Researcher: The target is an HTH araC/xylS-type domain-containing protein from Gammaproteobacteria: MGRLPISLASEILNMHVRTIQRRLEQEGVVYKTLIEEMVLEQVLELLKQPDLSITQVGAKMGYSDSSHFTRAFKRQMNMTPRQYRKENLES

The starting binder is a nanobody: EVQLVESGGGVVQPGGSLRLSCAASGFTFSNARLYWYRQAAGIERELIARIFITGLRIYVDSVKGRFTISRDNSENTMYLQMNSLRAEDTGLYYCAARDVKDEDPDDALYWGQGTLVTVSS

The predicted pose of the binder on its target:
Amino acid sequence: MGRLPISLASEILNMHVRTIQRRLEQEGVVYKTLIEEMVLEQVLELLKQPDLSITQVGAKMGYSDSSHFTRAFKRQMNMTPRQYRKENLES
Amino acid sequence: EVQLVESGGGVVQPGGSLRLSCAASGFTFSNARLYWYRQAAGIERELIARIFITGLRIYVDSVKGRFTISRDNSENTMYLQMNSLRAEDTGLYYCAARDVKDEDPDDALYWGQGTLVTVSS
């Protein structure tokens, strides 16, 4: 599993990083998956904003490389971030 | 043993509705990501809807607004409500599941046997 974006998760959940780390140690992969899904929901909302580039969305998620972001997104969503945006922008 | 059993398929006229069910056993249902796939004759099986453990729902564009995926963790059952059915929706519908403990996305799906949906006038 790739890096969990703890600092973004801390911001989204309004929880201290130490608290998130403790829960990860105690609850394992189920808690990690829940956090990743909550973070994914935020990514989906950012992708609906036409003024943010795919690279900017990836950077907010802690990816320095948009191709790594795209691969991680495809693993979760079975589509690219660009494809998701095209299908979910207002007509 | 993991089992996924679809039901609710049948023959319906264009514009009609069907509700598919997927009863699951043999794994912790609440820890699974769940999926509906469909396969028309001569075409690759395609993912059409998924529901995450948080309840986040994702659809392909061809079914958005017409199909609704849902899950009932207390009954270990996933559903697909299909409205405004069209001839191109005809096919074999499969439920699938992935336990979140299986981190390899390529190898972890459990599959049902499929239920046939026929949309014809």

Where do they meet?

Modeller: Mostly on target helices, around Val29 to Lys48 and Arg71 to Met77, and on the loop that follows. The binder's CDR2 gathers around target Glu37, with support from CDR1 and CDR3. Numbering is sequential along each chain, not an antibody scheme. All structures and outcomes here are computed, not measured.

Researcher: What does P105L do to the binder?

Modeller: Pro105, in CDR3, has no steady target contact. The mutant is about as likely to bind, by the model, so the start remains the working design. Leu105 only grazes target Arg75, while binder Glu103 loses contact with target Val29.

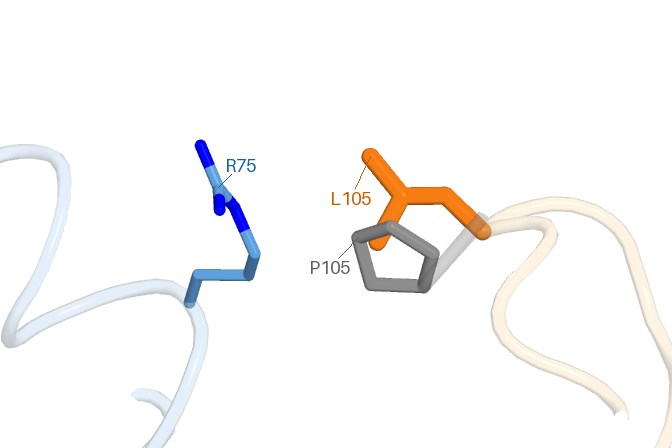
P105L beside target Arg75, with the old side chain gray, the new one orange and target residues blue. These views use one predicted model apiece and draw its polar contacts as dashes; the text counts only contacts that most of the models share.

Researcher: And I53K?

Modeller: Ile53, in CDR2, rests against target Thr33, Leu34 and Glu37, and its backbone hydrogen-bonds to Glu37. Lysine gives a poorer predicted binder and is dropped. No reliable pose emerges, but a charge probably suits this partly hydrophobic patch badly.

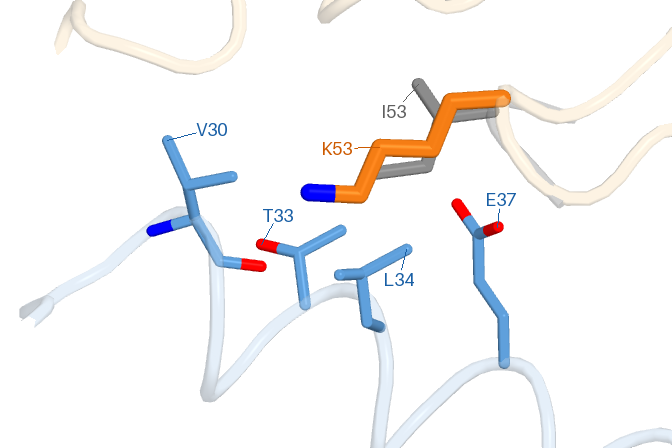
I53K laid onto the earlier pose, with target Val30, Thr33, Leu34 and Glu37.

Researcher: What about R33Q?

Modeller: Arg33, in CDR1, packs and forms a salt bridge with target Glu37, and hydrogen-bonds to target Gln76. This mutant is a better predicted binder and becomes the working design. Gln33 simply hydrogen-bonds to Glu37. The contacts don't explain the gain, though a shorter side chain may fit more easily.

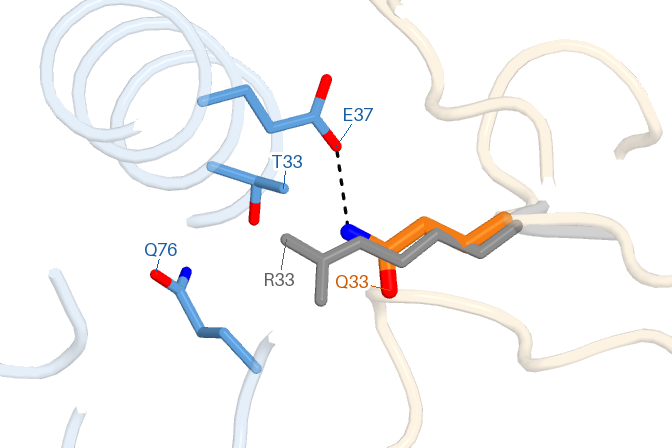
R33Q with target Thr33, Glu37 and Gln76.

Researcher: How does N31M fare?

Modeller: Asn31, in CDR1, touches target Val30. With methionine the design is less likely to bind, by the model, so asparagine stays. Met31 still reaches Val30, but binder Ile53 loses target Thr33, suggesting that the longer side chain disturbs nearby packing.

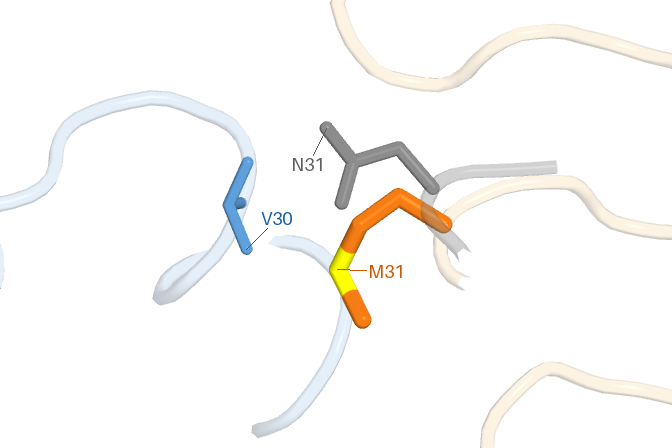
N31M beside target Val30.

Researcher: And L56G?

Modeller: Leu56, in CDR2, lies against target Glu41 and Leu44. The mutant is a far poorer predicted binder and is set aside. Its placement is uncertain; removing the side chain probably costs useful packing and loosens the loop.

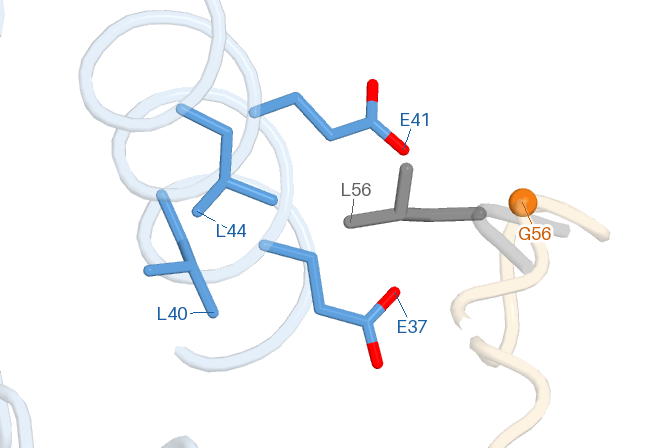
L56G with target Glu37, Leu40, Glu41 and Leu44.

Researcher: What happens with F52W?

Modeller: Phe52, in CDR2, presses on target Glu37 and Leu40. By the model, tryptophan makes binding far less likely, and it is not kept. There is no dependable pose, but the larger ring may not fit against the helix.

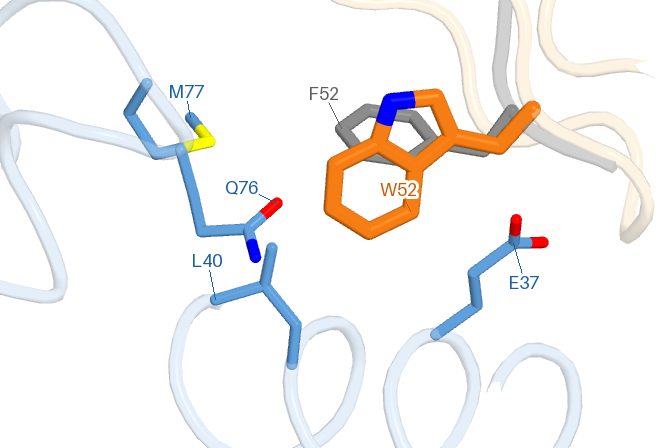
F52W with target Glu37, Leu40, Gln76 and Met77.

Researcher: And I58V?

Modeller: Ile58, in CDR2, contacts target Met77. Predicted binding is essentially unchanged, and isoleucine stays. Val58 also reaches Met77, so the smaller hydrophobic group seems sufficient, although binder Asp61 loses contact with target Glu87.

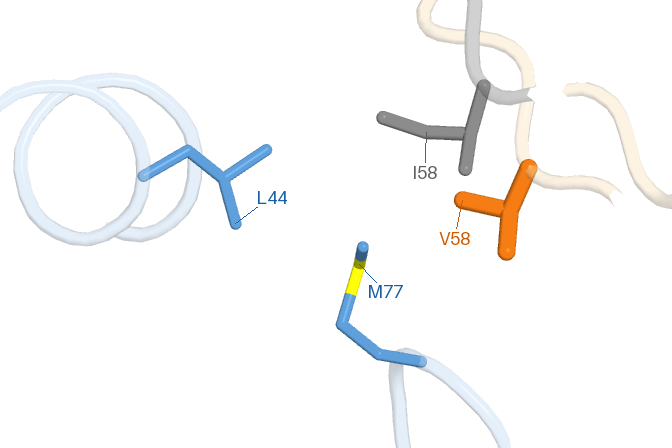
I58V with target Leu44 and Met77.

Researcher: What does I53Q do?

Modeller: It replaces the isoleucine lying on target Thr33, Leu34 and Glu37. The result is a far poorer predicted binder, which is discarded. It cannot be placed confidently; a polar amide is presumably a weak substitute for branched hydrocarbon here.

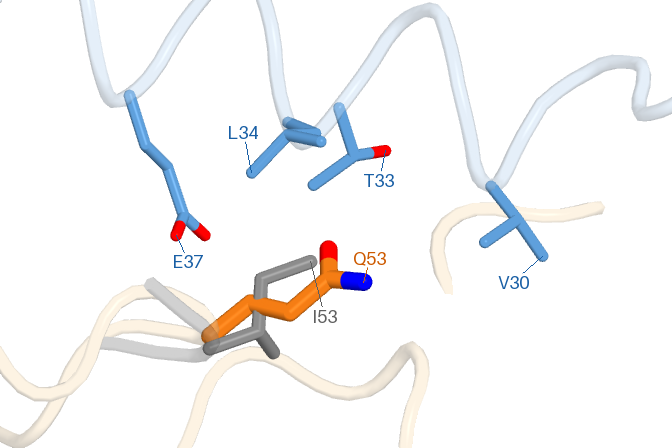
I53Q with target Val30, Thr33, Leu34 and Glu37.

Researcher: How about D107E?

Modeller: Asp107, in CDR3, has no consistent partner on the target. The mutant is neither a better nor a poorer predicted binder, so aspartate remains. Glu107 just brushes target Arg75, apparently too lightly for the opposite charges to help, and binder Ile53 loses target Thr33.

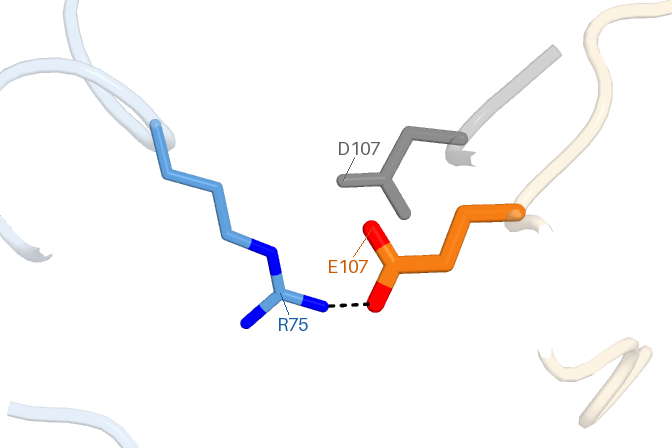
D107E beside target Arg75.

Researcher: And T54R?

Modeller: Thr54, in CDR2, sits against target Glu37 and hydrogen-bonds to it through both backbone and side chain. Binding is about equally likely, by the model, and the working design stands. Arg54 keeps the backbone bond, lies along target Leu34, Glu37 and Met38, and forms a salt bridge with target Glu41. Binder Gly55 and Leu56 gain backbone bonds to Glu37. However, binder Gln33 loses its bond to Glu37, binder Ile53 its packing there, and binder Asp61 its contact with target Glu87. Gains and losses plausibly cancel.

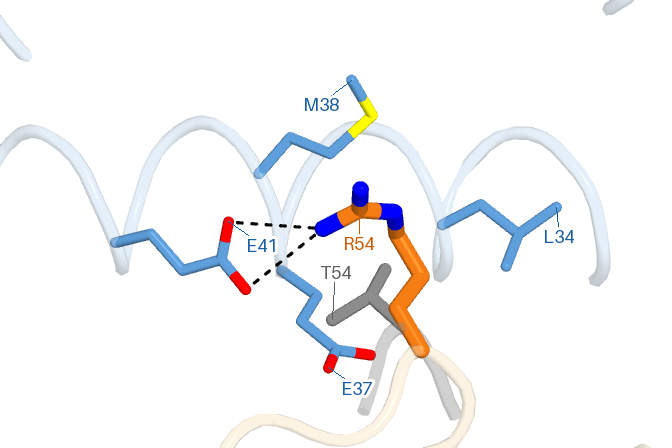
T54R with target Leu34, Glu37, Met38 and Glu41.

Researcher: What about K101Y?

Modeller: Lys101, in CDR3, leans on target Val29 and Val30. Tyrosine yields a far poorer predicted binder and is dropped. No trustworthy pose results; perhaps a rigid ring cannot settle where the flexible lysine does.

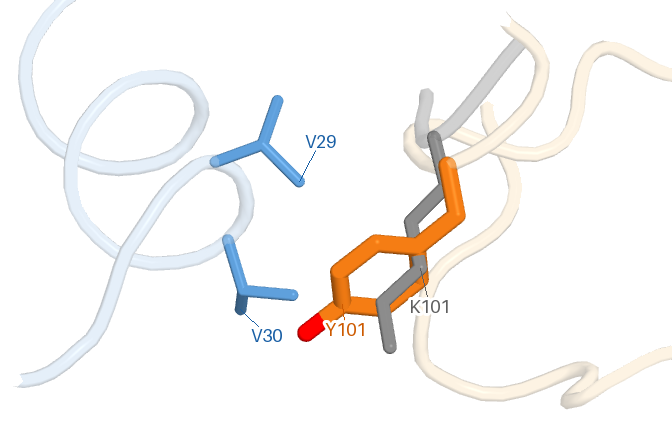
K101Y with target Val29 and Val30.

Researcher: And I53N?

Modeller: Ile53 still covers target Thr33, Leu34 and Glu37. This mutant is far less likely to bind, by the model, so isoleucine stays. The pose is unresolved. As with lysine and glutamine, the likely problem is polarity where hydrophobic packing is needed.

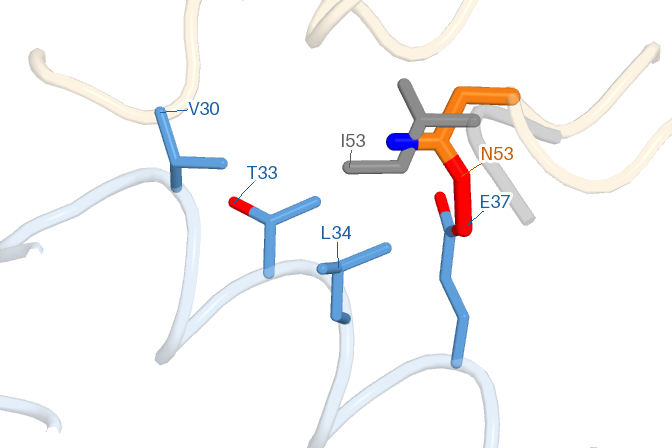
I53N with target Val30, Thr33, Leu34 and Glu37.

Researcher: How does V100L fare?

Modeller: Val100, in CDR3, nestles against target Val30 and Thr33. Leucine makes a far poorer predicted binder and is not retained. It has no convincing pose. Both residues are hydrophobic, so size or branching probably matters here.

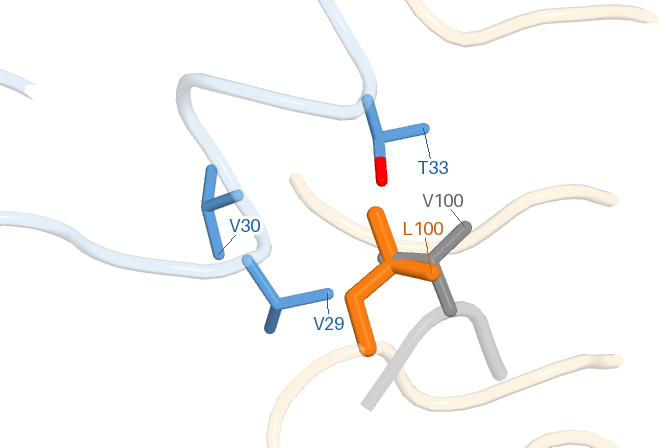
V100L with target Val29, Val30 and Thr33.

Researcher: What does T54S do?

Modeller: Thr54 holds target Glu37 through packing and its backbone and hydroxyl hydrogen bonds. Serine gives a better predicted binder and joins R33Q in the working design. Ser54 makes the same contacts, so they don't explain the gain; losing the methyl group may ease the fit.

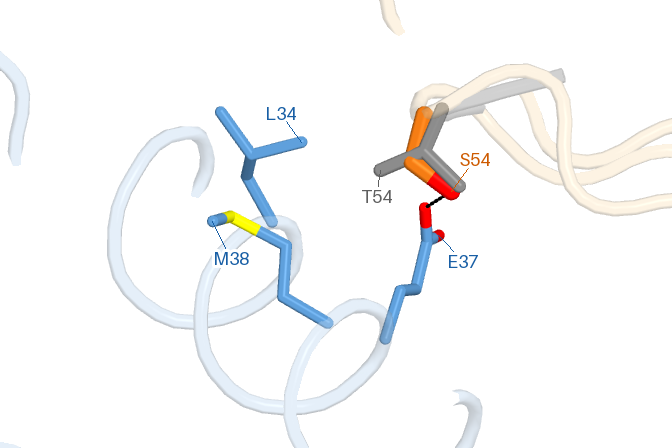
T54S with target Leu34, Glu37 and Met38.

Researcher: And F52G?

Modeller: The Phe52 ring lies on target Glu37 and Leu40. By the model, the mutant is more likely to bind, and it becomes the working design. Gly52 hardly reaches Glu37, and the pose shifts. Binder Gln33 trades its bond to target Glu37 for one to the backbone of target Arg75. Binder Tyr35 now hydrogen-bonds to the backbone of target Gln76 and meets target Met77. Binder Asn31 and Ile53 lose packing against target Val30 and Glu37, respectively. Considering tryptophan too, bulk here may obstruct a more favorable seating.

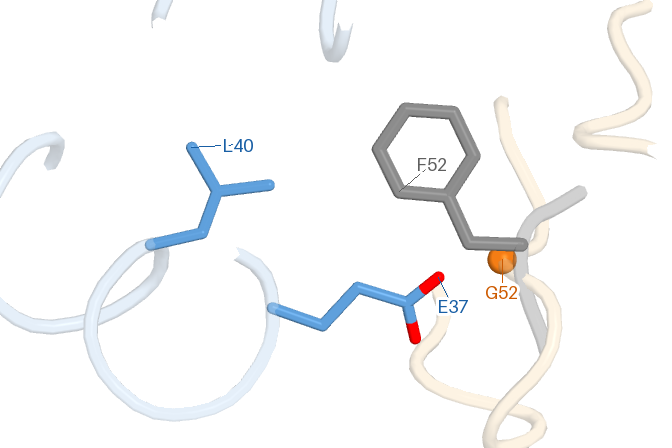
F52G with target Glu37 and Leu40.

Researcher: What about I53L?

Modeller: Ile53 now rests on target Thr33 and Leu34, with its backbone bonded to target Glu37. The mutant is a comparable predicted binder, so isoleucine remains. Leu53 preserves those contacts, suggesting that hydrophobic character matters more here than exact shape.

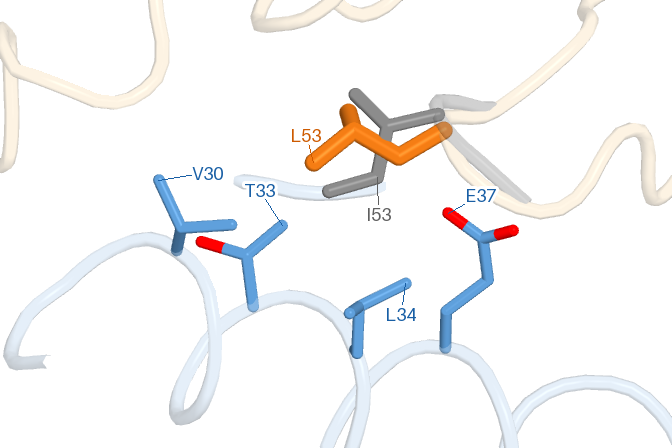
I53L with target Val30, Thr33, Leu34 and Glu37.

Researcher: Which design is best overall?

Modeller: R33Q+F52G+T54S, a far better predicted binder than the start, with a moderately confident modelled interface: EVQLVESGGGVVQPGGSLRLSCAASGFTFSNAQLYWYRQAAGIERELIARIGISGLRIYVDSVKGRFTISRDNSENTMYLQMNSLRAEDTGLYYCAARDVKDEDPDDALYWGQGTLVTVSS

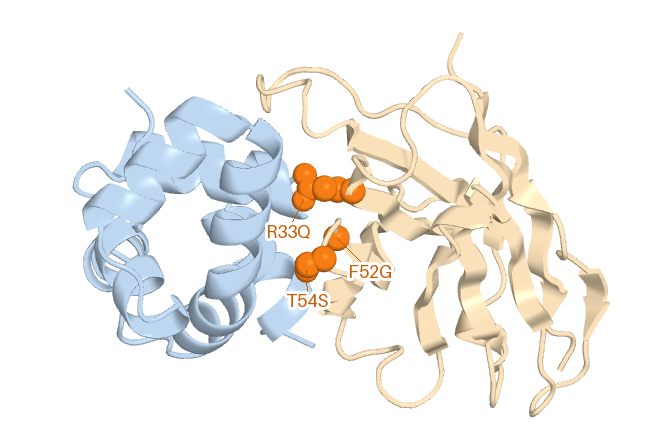
The final complex, with the target pale blue, the binder pale orange and side chains that differ from the start as orange spheres.

Researcher: What does this target want from a binder?

Modeller: The predictions favor polar partners for target Glu37, surrounded by aliphatic packing. Binder Arg50 supplies a salt bridge, while Ser54 and the Ile53 backbone supply hydrogen bonds. Isoleucine or leucine at binder position 53 covers target Thr33 and Leu34, and binder Leu56 and Ile58 together cover target Leu40, Glu41, Leu44 and Met77.

They also favor glutamine at binder position 33 and glycine at 52, with binder Gln33 and Tyr35 bonding to the target backbone. In CDR3, Val100 and Lys101 pack around target Val29, Val30 and Thr33. Binder Asp104 and Asp106 pair with the basic patch at target Arg71 and Lys74, though no substitution tests them.

The predictions argue against polar or charged side chains at binder position 53, stripping Leu56 to glycine, and the bulkier Met31, Trp52, Leu100 and Tyr101.